# Shaping a nanobody against a viral glutaredoxin

The target is a glutaredoxin, or possibly one domain of it, from an unclassified Caudoviricetes virus. The site combines helical surface with neighbouring loops.

Target sequence: MKGNIRIYGIENIATELAHALCDMAGVTPVKLLLNEHFKEETAIAIVDANYHETGYPIIFCGSKYLGGVDELRELLKNKC

Starting nanobody: QVQLQESGGGLVQAGGSLRLSCAASGYQLSLDVMGWYRQAPGKEREFVAAISREGWTTYADSVKGRFTISRDNAKNTVYLQMNSLKPEDTAVYYCAAQGSRGTYEQYWGQGTQVTVSS

Predicted complex (target, then binder):
Amino acid sequence: MKGNIRIYGIENIATELAHALCDMAGVTPVKLLLNEHFKEETAIAIVDANYHETGYPIIFCGSKYLGGVDELRELLKNKC
Amino acid sequence: QVQLQESGGGLVQAGGSLRLSCAASGYQLSLDVMGWYRQAPGKEREFVAAISREGWTTYADSVKGRFTISRDNAKNTVYLQMNSLKPEDTAVYYCAAQGSRGTYEQYWGQGTQVTVSS
Repeated sequence: MKGNIRIYGIENIATELAHALCDMAGVTPVKLLLNEHFKEETAIAIVDANYHETGYPIIFCGSKYLGGVDELRELLKNKC
Repeated sequence: QVQLQESGGGLVQAGGSLRLSCAASGYQLSLDVMGWYRQAPGKEREFVAAISREGWTTYADSVKGRFTISRDNAKNTVYLQMNSLKPEDTAVYYCAAQGSRGTYEQYWGQGTQVTVSS
């Protein structure tokens, strides 16, 4: 089964969409918010290490980098 | 440096329809998720609908079955088709979009008024 979904986000429409996807799938993600649970420097490091191209949110399954909202949807669709 | 411009708002009778458009412009424009929020007088801004770069959609429960979001990536434009409008849909509707790569910003339009009379 999938590891815990972790969502590094901000207050934006894409992060809300990622949260909504998890809710619709019956999955409770770890929700991380900029300046509350992580700092911009952490986000930059994650972006650089994974060649992330879609801004916030940045999404992992366990330790595995997924990407953004579209990659999350594909994970939830195929494994739920 | 992205500008979002909404259009299509106005006054409509309950049961009617409106189609909102939001065109994005900017140099080397790159957008991921686009969508719509609304804010009624005396209430907090609330999510209405979103559409991903690849075209999948989600909606607030209050508008499901009545509103349809779509986008034209070649024109960097998102649309909201609003059918079966109710007085409760009266609000300022804001376009929202997330920039891609290197930006952690959400861009907002200036808003367009939708008024649904009973």

All structures and binding effects here come from computer prediction, not laboratory testing. Numbering runs sequentially along each chain rather than following an antibody scheme, and residues belong to the nanobody unless marked as the target's. Each mutant is built on, and compared with, the running best, initially the starting nanobody.

## Mutant 1

Problem: What does Arg53His/Trp56Lys do in CDR2?

Solution: It is predicted to impair binding. Neither this mutant nor the start docks convincingly, so contacts offer no explanation.

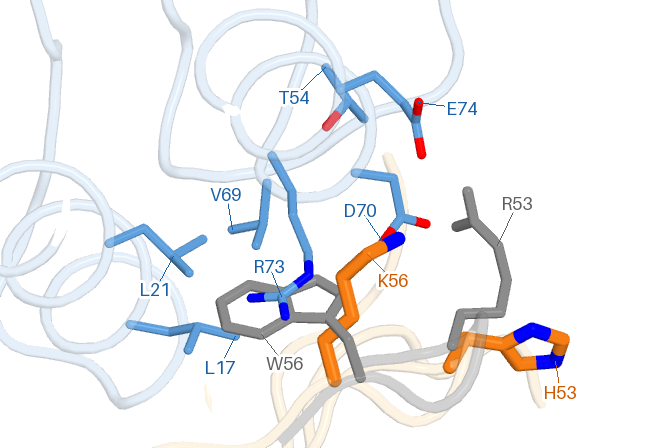
Arg53His/Trp56Lys near target Asp70 and Arg73, with old side chains gray, new ones orange and target residues blue. Each close-up shows one of several predicted models, with close polar atoms joined by dashes; the text counts only contacts that most of the models share.

## Mutant 2

Problem: How does Thr58Ala/Gln106Asn, spanning CDR2 and CDR3, fare?

Solution: It is a far better predicted binder and becomes the running best. A credible pose emerges, with Ala58 against target Ala20. Asn106 rests on target Asn12 and Ile13, hydrogen-bonding to the latter's backbone. Shorter side chains may allow a closer approach, though neither change is tested alone.

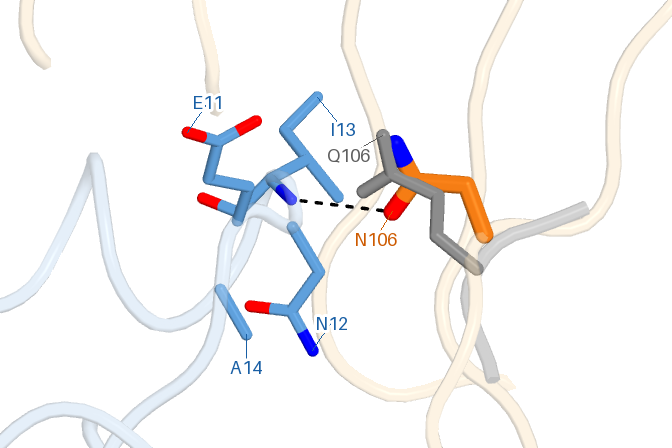
Gln106Asn beside target Asn12 and Ile13.

## Mutant 3

Problem: What follows from Arg53Asn/Tyr104Met, in CDR2 and CDR3?

Solution: The pair underperforms in silico. Asn53 gives up arginine's faint contact with target Asp70. Met104 lies against target Gly55 and Tyr56 but lacks tyrosine's backbone hydrogen bond to target Asn12. New hydrogen bonds from Tyr37 and Gly102 apparently do not compensate.

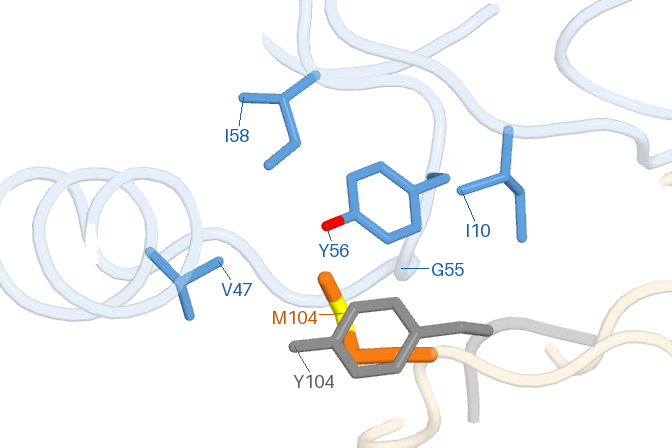
Tyr104Met beside target Gly55 and Tyr56.

## Mutant 4

Problem: What happens when Trp56Glu puts an acid in CDR2?

Solution: Predicted binding weakens. Tryptophan leans on target Arg73, while glutamate forms a salt bridge with it and also reaches target Leu21. Placing a charge beside that leucine, and near the target's acidic Asp70, may cost more than the bridge returns.

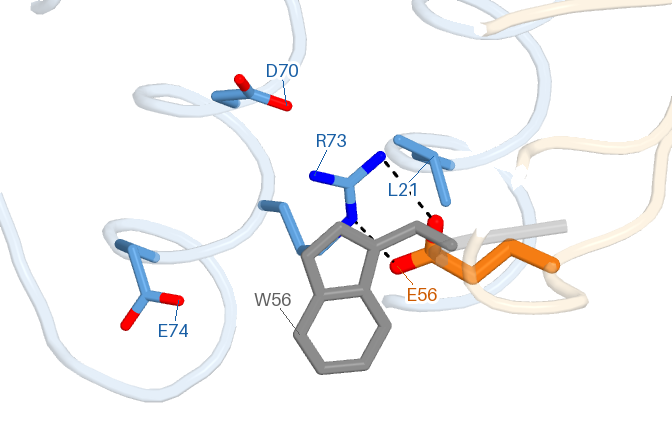
Trp56Glu among target Leu21, Asp70 and Arg73.

## Mutant 5

Problem: How does CDR3 respond to Gln98Arg/Glu105Gly?

Solution: This mutant is a poorer predicted binder. Gln98 hydrogen-bonds to the backbone of target Thr54 and Tyr56; arginine keeps only the latter bond and meets target Ala14. Position 105 stays peripheral. Arginine's bulk and charge, or glycine's flexibility, could be responsible.

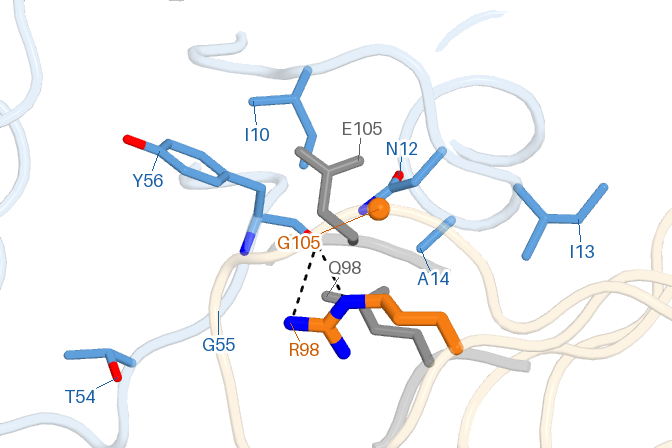
Gln98Arg/Glu105Gly near target Ile10, Ala14, Thr54 and Tyr56.

## Mutant 6

Problem: What comes of Val33Leu/Ala97Lys, in CDR1 and CDR3?

Solution: Together they are predicted to impair binding. Leu33 retains valine's contacts with target Ile13, Ala14 and Leu17, and Lys97, like alanine, only grazes target Ile13. However, the pose shifts, and Tyr37 and Ala50 lose their hold on that isoleucine, suggesting crowding.

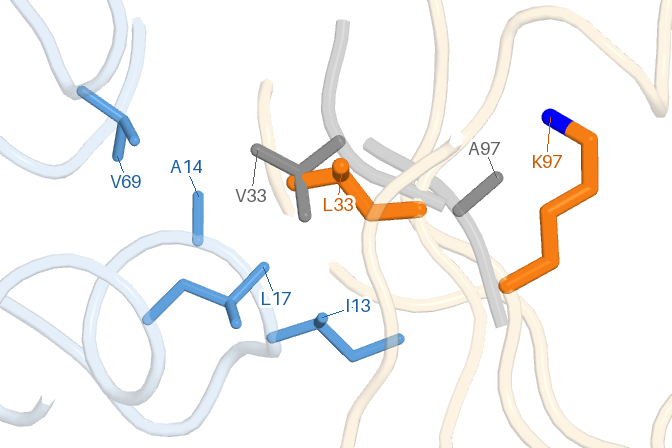
Val33Leu/Ala97Lys near target Ile13, Ala14 and Leu17.

## Mutant 7

Problem: Where does Ser52Asn/Tyr104Asp, in CDR2 and CDR3, leave the design?

Solution: It underperforms the running best in silico. Ser52 hydrogen-bonds to target Asp70, which the longer asparagine merely brushes. Asp104 preserves the backbone bond to target Asn12 and adds one to target Tyr56's backbone. Losing either serine's bond or the aromatic ring may explain the decline.

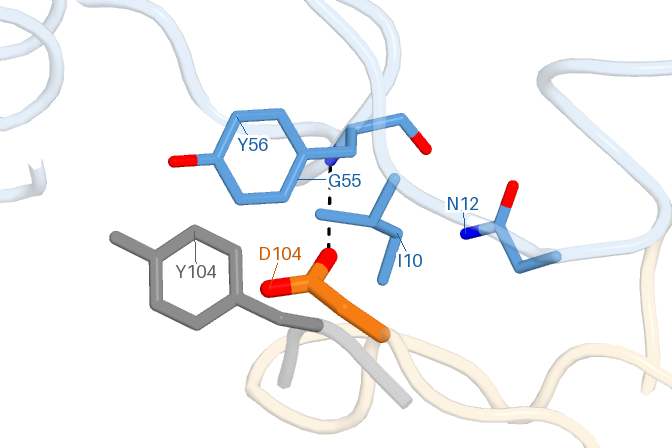
Tyr104Asp beside target Asn12 and Tyr56.

## Mutant 8

Problem: What is the effect of Glu54Ile in CDR2?

Solution: Predicted binding is essentially unchanged, so the running best stands. Glu54 sits near the like charges of target Asp70 and Glu74. Isoleucine removes that pairing and still contacts the aspartate, so perhaps the repulsion is mild.

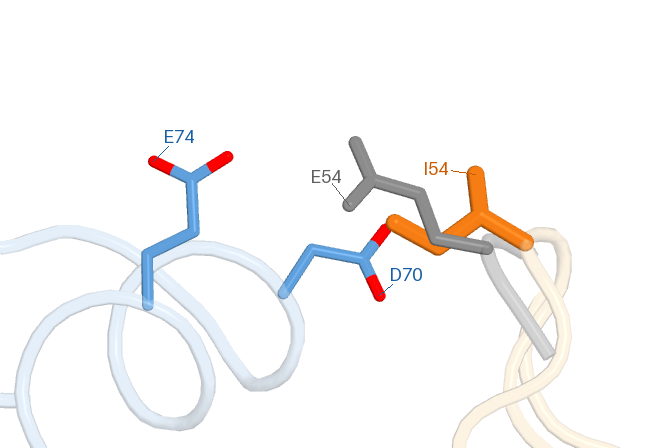
Glu54Ile beside target Asp70 and Glu74.

## Mutant 9

Problem: What do the acids of Ser52Glu/Gly99Asp do in CDR2 and CDR3?

Solution: They are predicted to impair binding severely, and no reliable pose remains. Gly99 has no stable target contact to lose, whereas Glu52 replaces a hydrogen-bond donor to target Asp70 with a like charge. Repulsion is plausible, though Asp99 could also distort its loop.

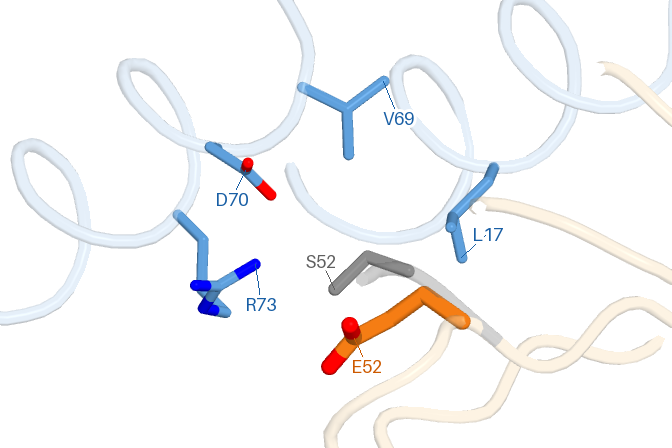
Ser52Glu near target Leu17 and Asp70.

## Mutant 10

Problem: How does Ile51Tyr/Ala96Leu, in CDR2 and CDR3, compare?

Solution: It is a much poorer predicted binder, with no convincing pose. Ile51 only skims target Leu17, and Ala96 target Ile13. Such positions usually face the nanobody's core, so extra bulk may disturb the scaffold.

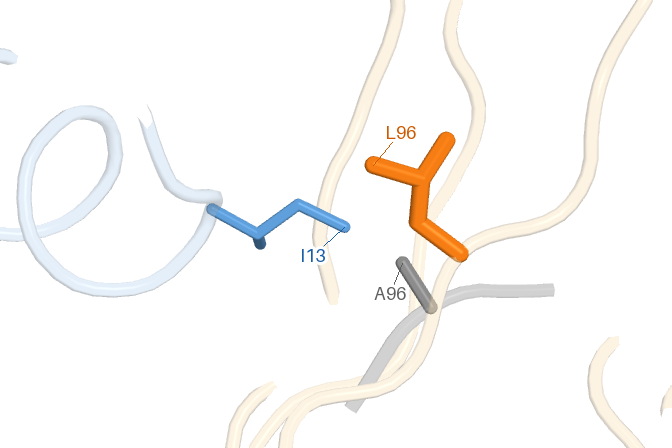
Ala96Leu near target Ile13.

## Mutant 11

Problem: What does Glu54Asn/Asn106Ile bring to CDR2 and CDR3?

Solution: The mutant underperforms badly in silico. Asn54 gains a hydrogen bond to target Asp70, but Ile106 loses both packing and hydrogen bonding to target Ile13, and Tyr104's backbone releases target Asn12. Since position 54 tolerates isoleucine, losing Asn106 is the likelier cause.

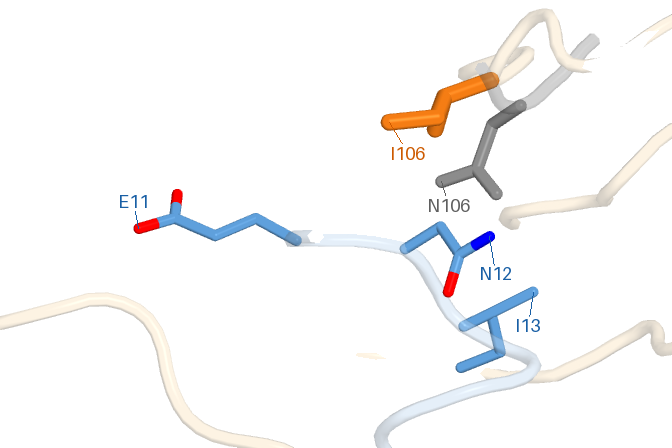
Asn106Ile beside target Asn12 and Ile13.

## Mutant 12

Problem: What happens with Gly35Ser in CDR1?

Solution: It is predicted to impair binding sharply, leaving the pose uncertain. Gly35 makes only glancing contact with target Ile13, but its lack of a side chain probably leaves room that the isoleucine needs.

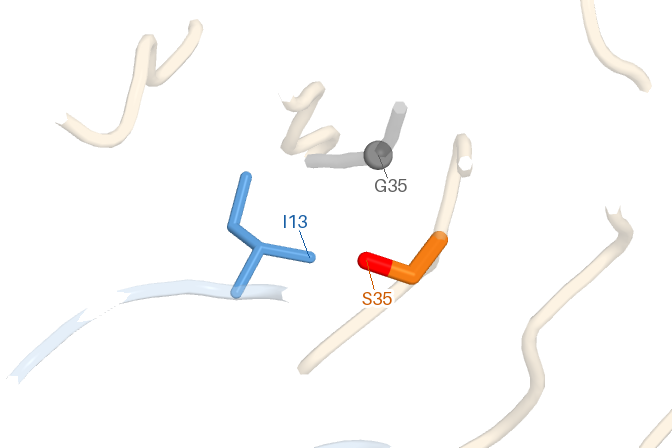
Gly35Ser near target Ile13.

## Mutant 13

Problem: How does Ser100Lys, adding positive charge to CDR3, perform?

Solution: It performs about equally in silico and is not kept. Like serine, lysine just brushes target Glu53, and no salt bridge forms.

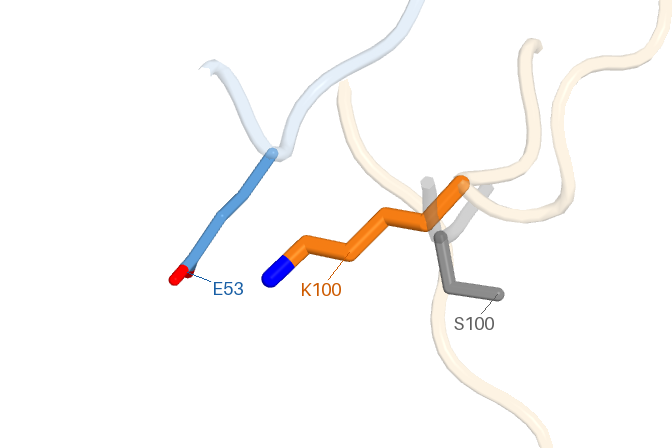
Ser100Lys near target Glu53.

## Mutant 14

Problem: What follows from Ala50Ile in CDR2?

Solution: The result is a far poorer predicted binder that no longer docks convincingly. Ala50 nestles against target Ile13 and Leu17. Isoleucine suits their hydrophobic character but is probably too large.

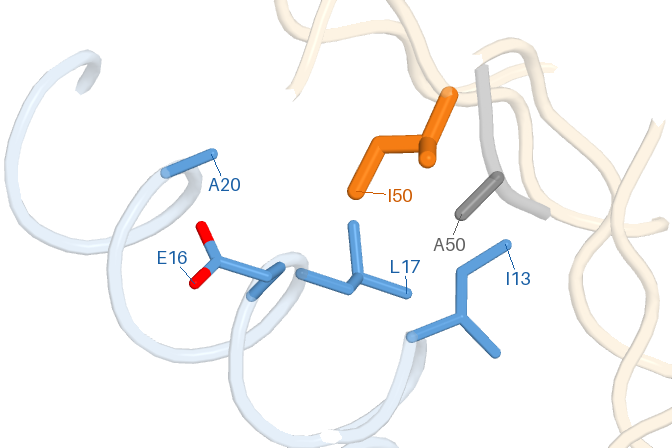
Ala50Ile near target Ile13 and Leu17.

## Mutant 15

Problem: How does Thr57Ala/Gln98Val, in CDR2 and CDR3, fare?

Solution: It is predicted to improve binding and becomes the running best. Ala57, like threonine, lightly contacts target Leu17, Leu21 and Met24. Val98 trades glutamine's hydrogen bonds for packing against target Asn12 and Ile13, while framework Tyr37 and Phe47 gain contact with target Glu16 and Ala20, respectively. The helix may seat more snugly, though the credit cannot be divided.

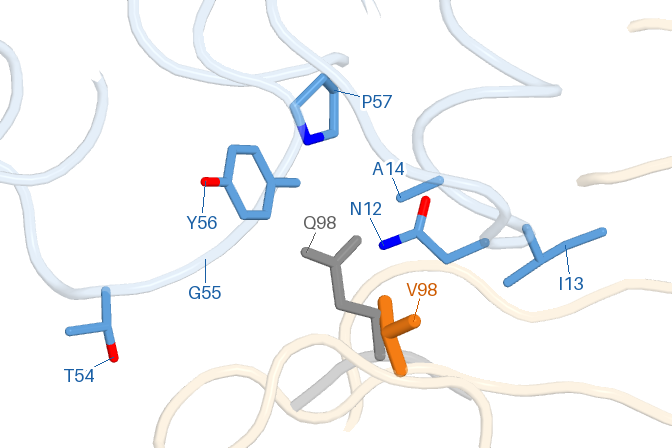
Gln98Val near target Asn12, Ile13, Thr54 and Tyr56.

## Mutant 16

Problem: What does Glu105Asp do in CDR3?

Solution: Predicted binding holds level, and the change is dropped. Either acid makes only marginal contact with target Ile10, so length seems unimportant.

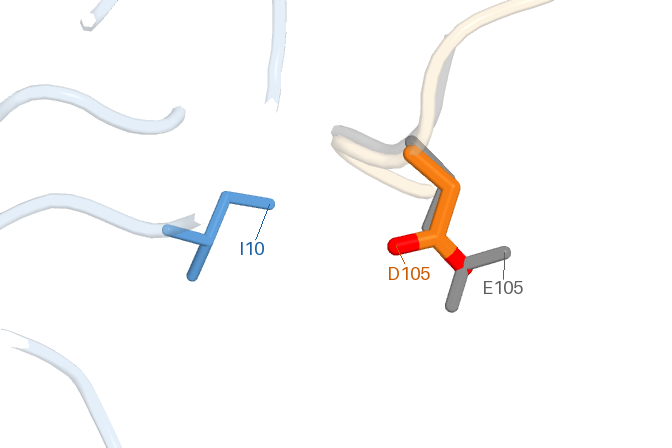
Glu105Asp near target Ile10.

## Mutant 17

Problem: What is the effect of Val33Ser in CDR1?

Solution: The mutant is a comparable predicted binder and is not adopted. Serine keeps valine's contact with target Ala14 but loses target Ile13 and Leu17. Neighbouring residues may cover that hydrophobic surface well enough.

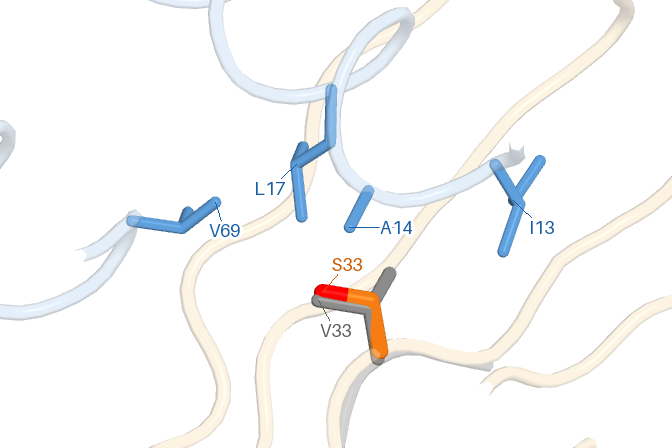
Val33Ser near target Ile13, Ala14 and Leu17.

## Mutant 18

Problem: How does Trp56Val in CDR2 compare?

Solution: It outperforms the running best in silico and replaces it. Tryptophan rests on target Arg73, whereas valine also fits against target Leu21 and Asp70. Asp32 and Glu54 move clear of target Asp70 and Glu74, respectively, and Tyr104 exchanges packing on target Tyr56 for a hydrogen bond to target Gly55's backbone. Given glutamate's result, this spot seems to prefer something compact and uncharged.

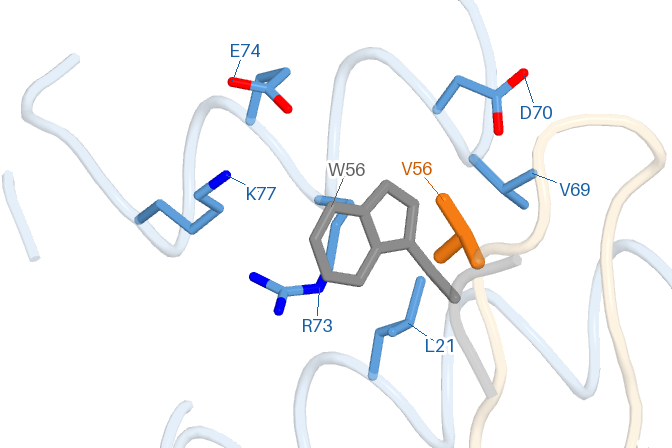
Trp56Val among target Leu21, Asp70 and Arg73.

## Mutant 19

Problem: What comes of Tyr59Phe in CDR2?

Solution: Predicted binding is much the same, so tyrosine stays. Both rings only skim target Ala20 and Met24, suggesting that the hydroxyl contributes little.

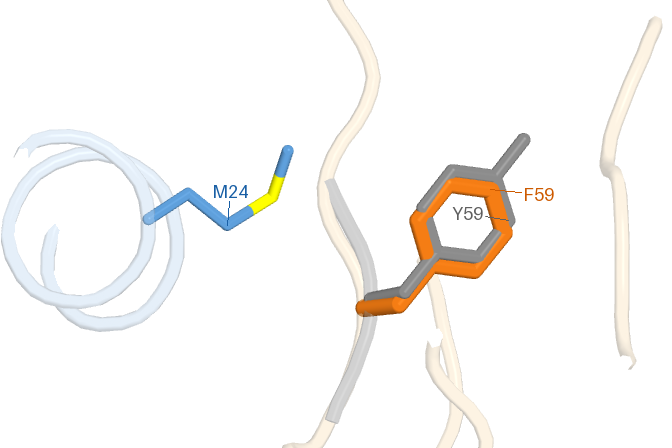
Tyr59Phe near target Met24.

## What this target wants

The overall best is mutant 18, carrying Trp56Val/Thr57Ala/Thr58Ala/Gln98Val/Asn at 106 in place of Gln. It is a far better predicted binder than the start, with a confidently modelled interface.

Final nanobody: QVQLQESGGGLVQAGGSLRLSCAASGYQLSLDVMGWYRQAPGKEREFVAAISREGVAAYADSVKGRFTISRDNAKNTVYLQMNSLKPEDTAVYYCAAVGSRGTYENYWGQGTQVTVSS

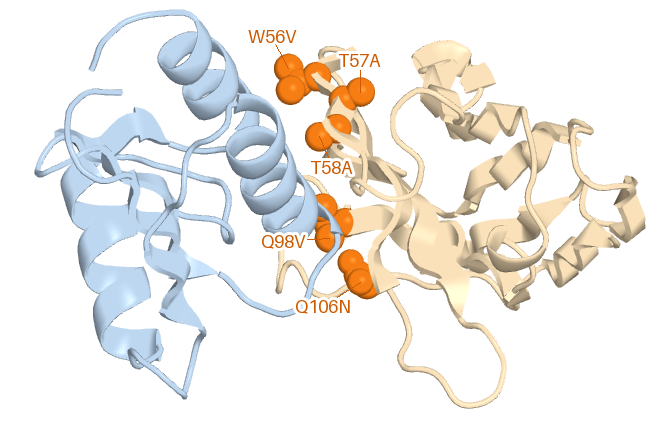
The final complex, with the target pale blue, the nanobody pale orange and side chains that differ from the start as orange spheres.

The predictions favor a close-fitting, largely hydrophobic cradle around target Ile13 and Leu17. Aromatic Tyr37 and Phe47 and compact Val98 line it, with position 33 accepting valine or serine. Gly35 and Ala50 should stay small. Further along, the preferred designs have little Ala58 against target Ala20 and Leu21, and nonpolar Val56 against target Leu21, Asp70 and Arg73.

Polar anchors flank this patch. The favored arrangement has Ser52 donating a hydrogen bond to target Asp70, Asn106 bonding to target Ile13's backbone, and Tyr104 engaging target Asn12 and the target loop from Glu53 to Gly55, although these residues are changed only in pairs. Positions 54, 59, 100 and 105 tolerate the single changes tried.

The predictions argue against added bulk around target Ile13, an acid at 56 and probably at 52, and trading away the polar anchors. A new salt bridge or hydrogen bond does not by itself make a better predicted binder; here, fit appears to matter more.